The target is a thioredoxin from an unclassified Nitrospirota bacterium.

Target sequence: MKFFEILKKNAGANGKSNEITIINVDDHTFRTEVVQSDLPVLAYLWAEWCPSCIRQSKVIDEIAGTVSQKMRIVKINVDQSRQIVQLYSIRSIPTILLIRNGLELKRMVGCKSKRAIIKIVKQSLPVINFSATPALEDQLP

Starting minibinder sequence: DDEDIYYFFRDFFRESENPTEEIREFFKKYSEEKKKKYKKYFEKHGFNENQLNQFLKILKFLGFTEEDIELVKKRLKEILGLP

In silico complex, binder last:
Amino acid sequence: MKFFEILKKNAGANGKSNEITIINVDDHTFRTEVVQSDLPVLAYLWAEWCPSCIRQSKVIDEIAGTVSQKMRIVKINVDQSRQIVQLYSIRSIPTILLIRNGLELKRMVGCKSKRAIIKIVKQSLPVINFSATPALEDQLP
Amino acid sequence: DDEDIYYFFRDFFRESENPTEEIREFFKKYSEEKKKKYKKYFEKHGFNENQLNQFLKILKFLGFTEEDIELVKKRLKEILGLP
């Protein structure tokens, strides 16, 4: 069985493709959801024991709601993903990785603002767009 | 961008679907024109020995054998001009 055919079978089992949803990824799904993604990946590394990760997770959720569908966003719990932690030499959390085909493009250690993350993503991958986060009054149709 | 380094990895995975044999065929058919193109990609993106090592770790994570990983390492070092 060809390597890519195996990958396509496994990818289909995890639900709808190309929707902007945040996917939880661990060592078992990392190959399919991150390495073999057709899209660049924003990976958020966190743990339940990490208080600052609560704030950072909200920022990641906001980014997911504004990004174009040309990026995949994943959350990786480090306590369930020891091989991923070793692969990227993760030494602290929260950490955000920008990844393409498994290779790390950028690393953002510690809590980062939405603006800081978007700036780095746009500098590395200019085709990725984010809708503005207007004031509440400006969001109406 | 046609010159994005990540097109090298796309091409590698397309042509190396059976890692043991297709890795050998990928590099056996590797023309001087392709070597120049991939070298240009690597230079544009600052691809170096640290990033090579990360790529090799990814191959290991994906289940490539140590023999295949050493073959890929050798060929990429030749392209990069590393010792």

Nothing here was measured: the structures are predictions, and every change in binding is a computational model's assessment of them.

The first mutant combined E17Q and I58V, and it ranked about level with the starting design. In helix 4 of the binder, I58 had rested against the target's V35, L87, G102 and L103. Valine, one carbon shorter, kept most of this greasy patch but no longer reached L103. The binder's loop residue E17 had made no lasting contact, and glutamine only grazed the target's R31 and Q36. Elsewhere, the salt bridge from binder D4 to target R100 disappeared. The starting design remained the template, the best design so far and the one on which the next edits were made.

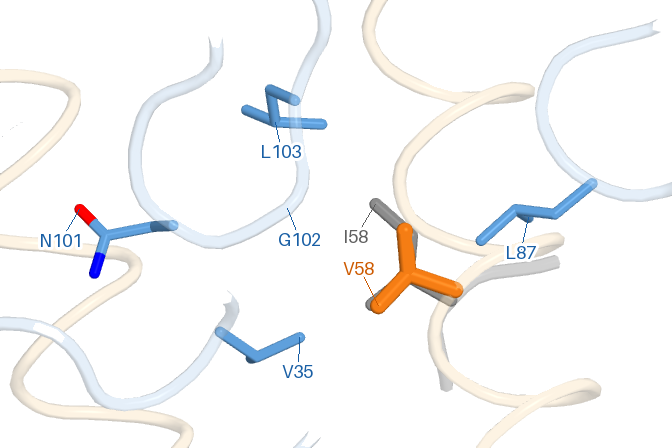
I58V beside the target's V35, L87, G102 and L103, with the old side chain in gray, the new one in orange and target residues in blue. Throughout, dashed lines are the polar contacts of just the one model drawn; the description keeps to bonds found in a majority of the models.

D4M was predicted to be harmless, though no help either. The aspartate, in a loop near the binder's N-terminus, had paired with the target's R100, whereas the uncharged methionine found no regular partner. Meanwhile, binder Q54 picked up packing against target E104. The salt bridge therefore seemed dispensable, as exposed ion pairs often are when water competes for both charges. The edit was not kept.

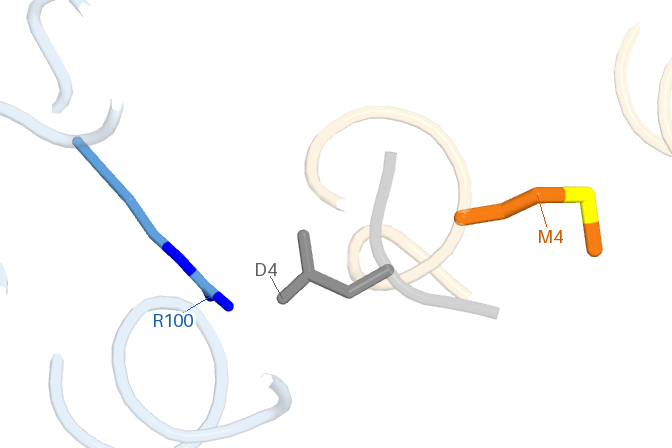
D4M and the target's R100.

With Q54Y, the binder ranked far worse. Q54, on helix 4, had lain against the target's Y88 and L103 while hydrogen bonding to the backbone of E104. The tyrosine mutant could not be placed on the target with confidence, so its contacts were unknown. A backbone partner demands a precise distance and angle, and a long, rigid ring probably could not stand in for the glutamine amide.

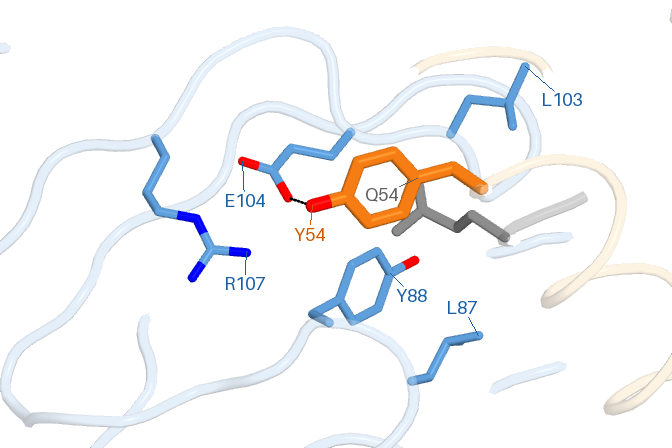
Q54Y among the target's L87, Y88, L103, E104 and R107.

Shortening the binder's E17 to aspartate, E17D, left predicted binding essentially unchanged. Glutamate had held no stable contact, yet aspartate formed a salt bridge and a backbone hydrogen bond with target R31, along with a hydrogen bond to Q36. These may have done little more than repay the cost of shedding water and ordering a loop. New contacts alone did not make a better design, and the template stood.

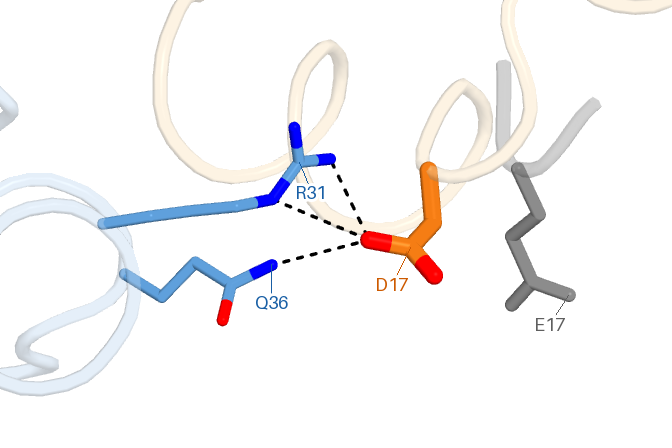
E17D near the target's R31 and Q36, with the old binder superimposed on the new pose.

The pair D4I and L62A was predicted to weaken binding. It removed both the binder's salt bridge to target R100 and the helix 4 leucine that had covered target R31 and V35, and no reliable pose emerged. Since D4M had been tolerated, suspicion fell on L62A, whose lone methyl group would leave that surface poorly covered. Neither edit was tested alone, however.

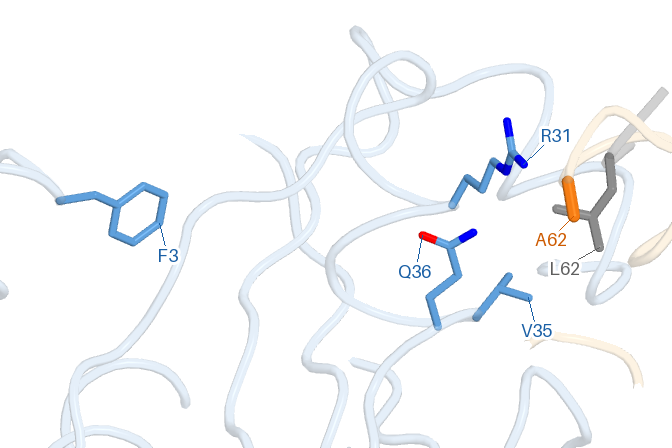
L62A facing the target's F3, R31, V35 and Q36.

I58F proved far inferior by the score. Isoleucine had fitted among the target's V35, L87, G102 and L103, but with phenylalanine the model found no convincing arrangement of the two proteins. Both residues are hydrophobic, and the smaller valine had been accepted in the first mutant, so the likely problem was size and shape. The site appeared to have too little room for a ring.

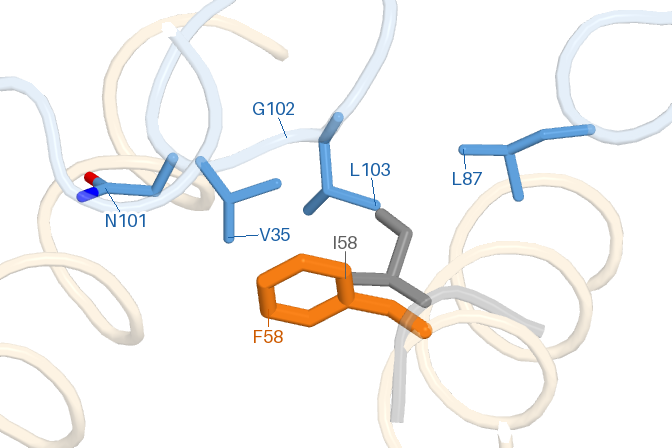
I58F with the target's V35, L87, G102 and L103, the mutant overlaid on the earlier design's pose.

A mutant carrying D4Q and Q54K ranked much worse than the template. Its pose was too uncertain to interpret. The binder had given up the charge that paired with target R100 and the amide that bonded to the backbone of target E104. The earlier single edits at these positions pointed to Q54 as the more sensitive, although this pair could not prove it.

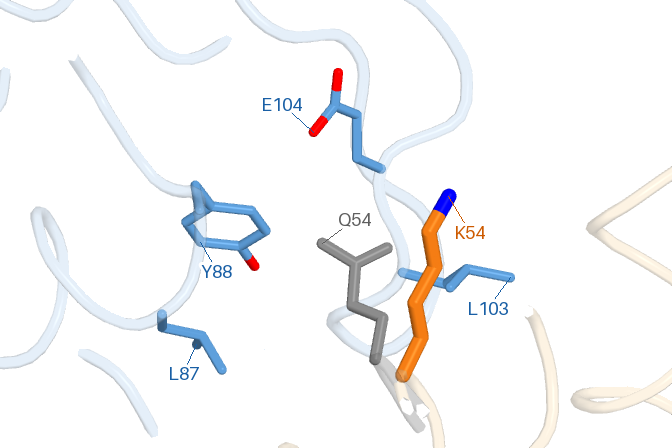
Q54K beside the target's L87, Y88, L103 and E104.

F13Y was predicted to strengthen binding greatly. F13, on the binder's helix 1, had made no persistent contact with the target. Tyrosine packed against target V35 and N101 and formed a hydrogen bond to the N101 backbone. The only chemical difference was a hydroxyl group, which plausibly tethered the ring to the target's loop and held it where it could pack. This mutant became the template.

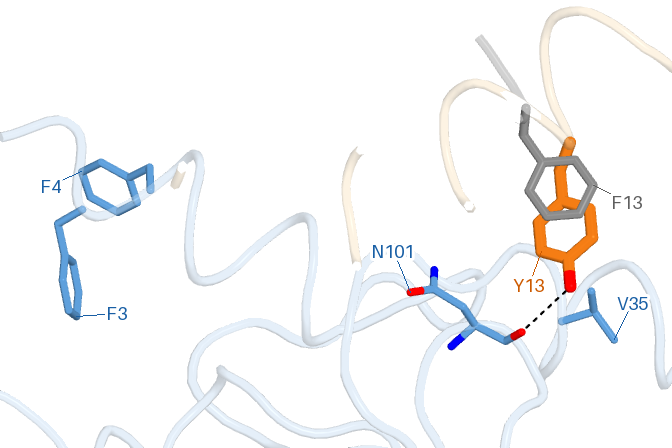
F13Y with the target's F3, F4, V35 and N101.

On the new template, Q54K alone was predicted to be very harmful. Glutamine's contacts with target Y88, L103 and the E104 backbone gave way to a complex with no dependable pose. This showed that the lysine could do great damage without D4Q. Lysine is flexible and can donate hydrogen bonds, but it cannot accept one, and its charge is costly to bury. With tyrosine also disfavored, the site seemed to need the length and neutral polarity of glutamine.

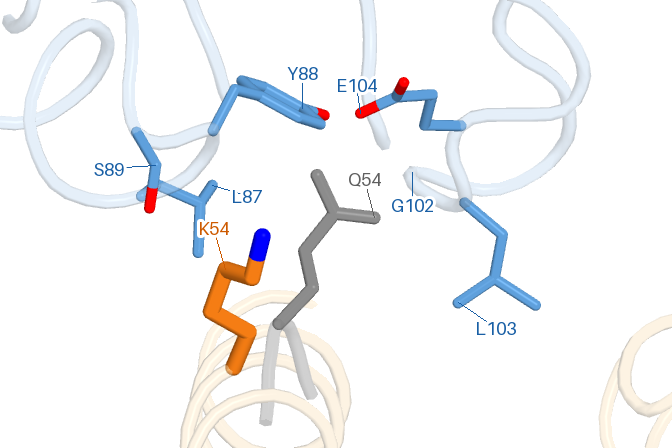
Q54K surrounded by the target's L87, Y88, S89, G102, L103 and E104.

Together, Y13V and I58Y ranked far below the template, and the binder's position could not be predicted confidently. Valine lacked the reach and the hydroxyl with which Y13 had engaged target N101. Tyrosine at 58 brought a ring to the patch around target V35, L87 and G102, where phenylalanine had already fared badly. Either edit could have been responsible, and the loss could not be divided between them.

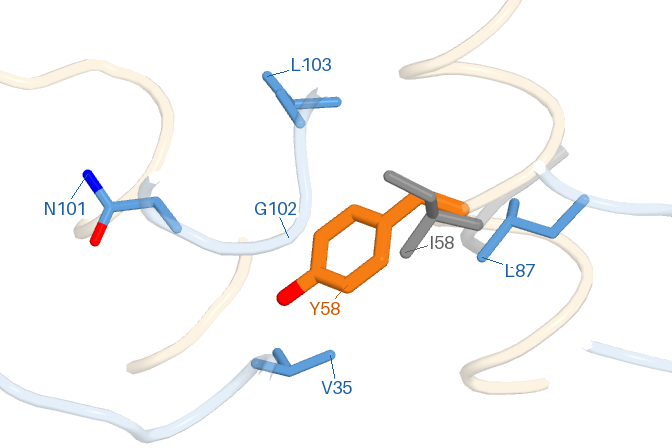
I58Y next to the target's V35, L87, N101, G102 and L103.

The combination of H45Q and N50K was superior by the score. Position 45 lay in the binder's helix 3 and position 50 in helix 4, and neither held a lasting contact with the target before or after. The contacts thus offered no explanation. Glutamine and lysine generally suit helices better than histidine and asparagine, so a steadier fold was one possibility. Both edits joined Y13 in the template, with no way to credit either separately.

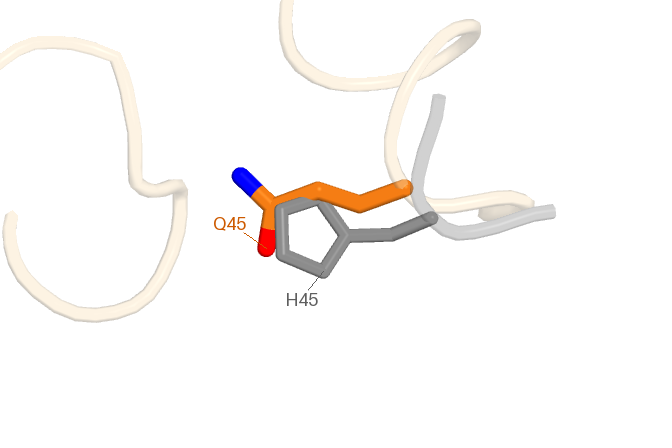
H45Q, with no target residue near enough to be shown.

Y6L was predicted to weaken binding sharply. The tyrosine on helix 1 had lain against the target's R100 and N101, while leucine touched L103 instead and the binder shifted. Binder F9 lost its packing on target N101 and L103, and Y13 came away from target V35. Binder R10 made new contacts with target V35, Q36 and the S37 backbone, but these did not compensate. The broad, flat ring at position 6 appeared to help seat the whole helix.

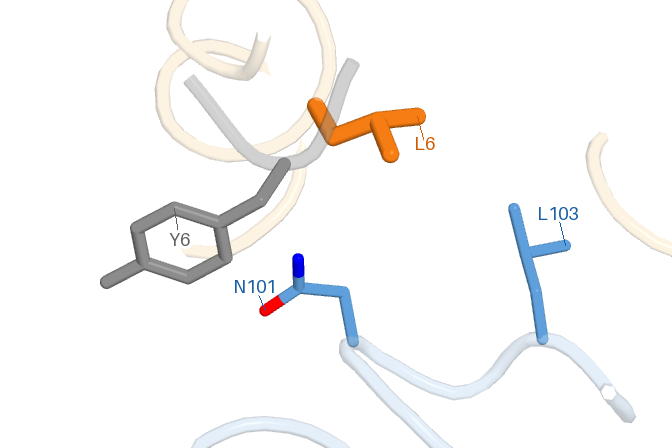
Y6L near the target's N101 and L103, with the old binder laid over the new pose.

Reverting to phenylalanine with Y13F made the binder rank far worse. The ring still touched target V35, but both its packing on N101 and the hydrogen bond to that residue's backbone were gone. Binder I58 also lost touch with V35, and new packing by binder Y6 on target D38 and binder F61 on target L87 did not make up the difference. Adding the hydroxyl and removing it had now given large, opposite effects, good evidence that this group mattered in the model.

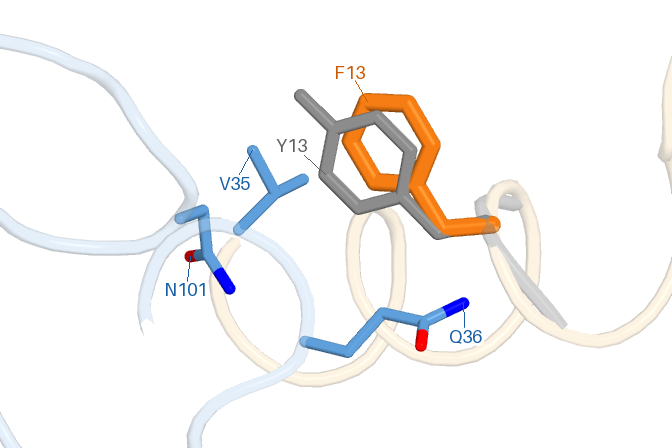
Y13F with the target's V35, Q36 and N101, the old binder superimposed on the new pose.

D4S with K57R was predicted to be harmful. Serine lost the salt bridge to target R100 and made nothing steady in its place. On helix 4, arginine merely brushed target L87, just as lysine had. The lost ion pair was the visible change, but D4M had removed it from an earlier template without penalty, so the contacts did not settle the cause.

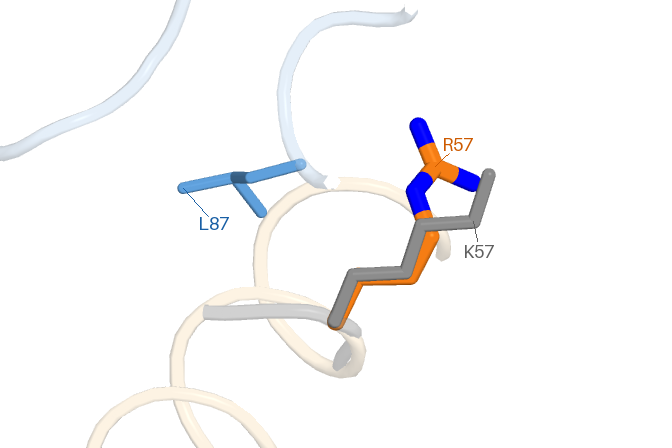
K57R beside the target's L87.

The double mutant R14K and E21K came out much inferior by the score. R14, on the binder's helix 1, had formed a salt bridge with target D38, and lysine did not maintain it despite having the same charge. Arginine reaches farther and can meet a carboxylate with paired hydrogen bonds, which may explain the difference. Position 21, on helix 2, stayed out of steady contact, but its charge reversal could also have contributed.

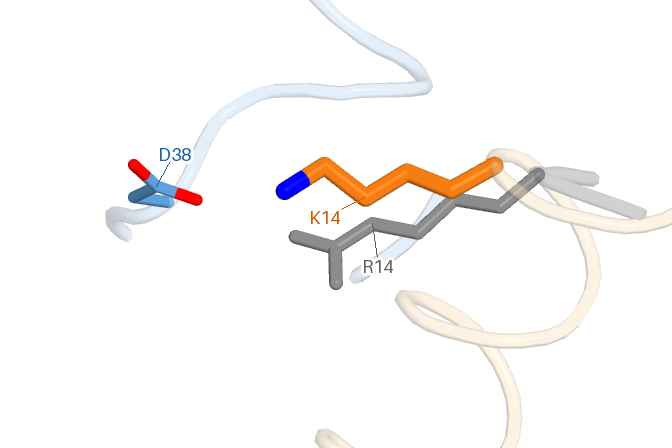
R14K and the target's D38.

Y6N ranked far worse as well. Where tyrosine had packed on target R100 and N101, asparagine hydrogen bonded to both but packed only on R100. A small polar residue had now done badly here, as had an aliphatic one. The simplest reading was that the site rewarded the extended surface of the ring, which hydrogen bonds could not replace.

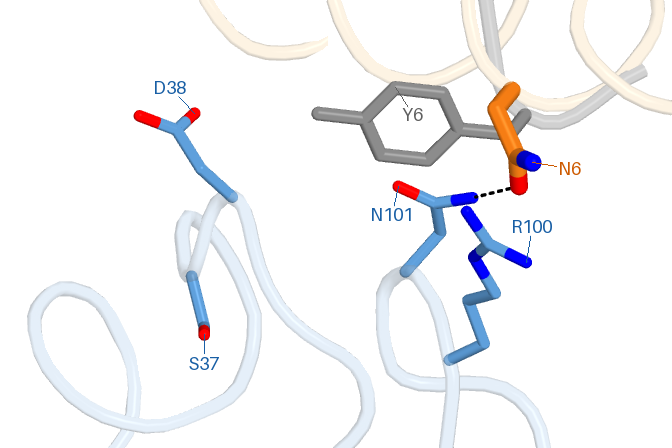
Y6N among the target's S37, D38, R100 and N101.

F61Y was predicted to be severely harmful. On helix 4, F61 had nestled against the target's D27, F30, Q83 and I84. Tyrosine gained a hydrogen bond to the D27 backbone but kept its packing only on F30 and Q83. The pose moved, and the salt bridge from binder R14 to target D38 broke. The same chemical change that had helped at position 13 hurt here, probably because this ring was already well seated and had to move to accommodate a hydroxyl.

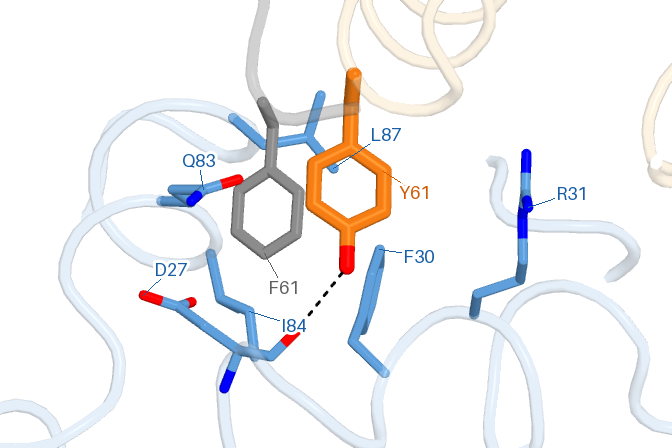
F61Y against the target's D27, F30, R31, Q83, I84 and L87.

Pairing D11S with R14K was predicted to weaken binding. Position 11, on helix 1, had no consistent target contact as either residue. Lysine at 14 again failed to hold target D38, and made a backbone hydrogen bond with target R31 instead. The binder shifted, with Y13 gaining backbone hydrogen bonds to target R31 and Q36. Both mutants containing R14K had lost the salt bridge and ranked worse, which supported arginine, although the edit was never isolated.

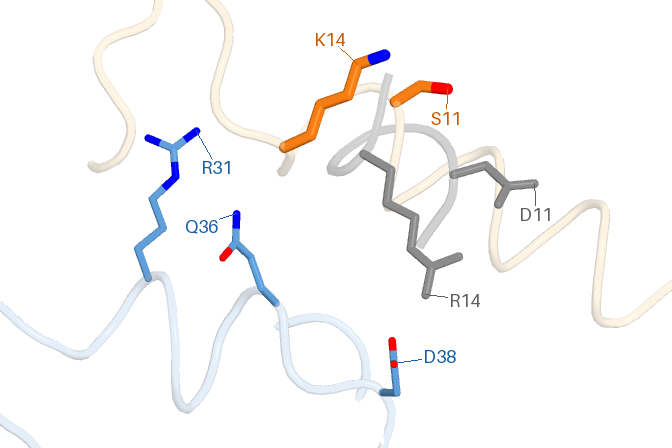
R14K and D11S with the target's R31, Q36 and D38.

The best design overall carried F13Y, H45Q and N50K. It ranked far better than the starting binder, and its interface was predicted with confidence.

Final sequence: DDEDIYYFFRDFYRESENPTEEIREFFKKYSEEKKKKYKKYFEKQGFNEKQLNQFLKILKFLGFTEEDIELVKKRLKEILGLP

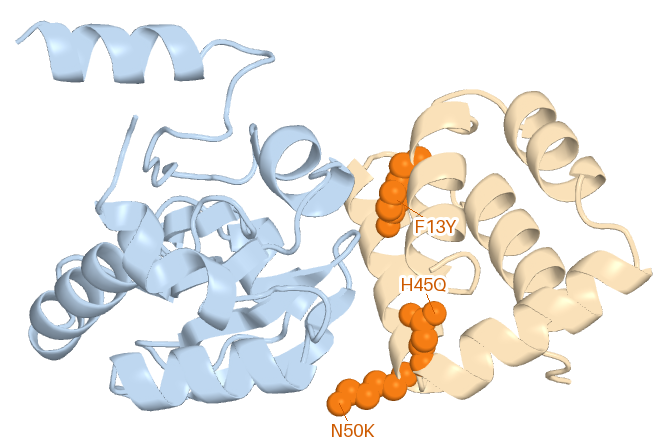
The whole final complex, with the target in pale blue, the binder in pale orange and the side chains that differ from the start as orange spheres.

The predictions favored a binder that gripped this target with helices 1 and 4. On helix 1, they favored tyrosine at 6 lying against target R100 and N101, and tyrosine at 13 packing on V35 and N101 with a hydrogen bond to the N101 backbone. Arginine seemed preferable at 14, opposite target D38. Binder F9 and the loop residue F47 also covered target L103, but neither was varied.

On helix 4, the predictions favored glutamine at 54 for the backbone of target E104, a compact aliphatic residue at 58 for the patch around V35 and L87, and phenylalanine at 61 against F30, Q83 and I84. Leucine at 62, on target R31, was supported more tentatively. Away from the interface, Q45 and K50 were favored as a pair, while the salt bridges available to binder positions 4 and 17 appeared to count for little.

The predictions argued against rings at 58, tyrosine or lysine at 54, leucine or asparagine at 6, removing the hydroxyl at 13 and adding one at 61. In these models, a new hydrogen bond paid off when it came with added packing, and did not when existing packing was given up for it.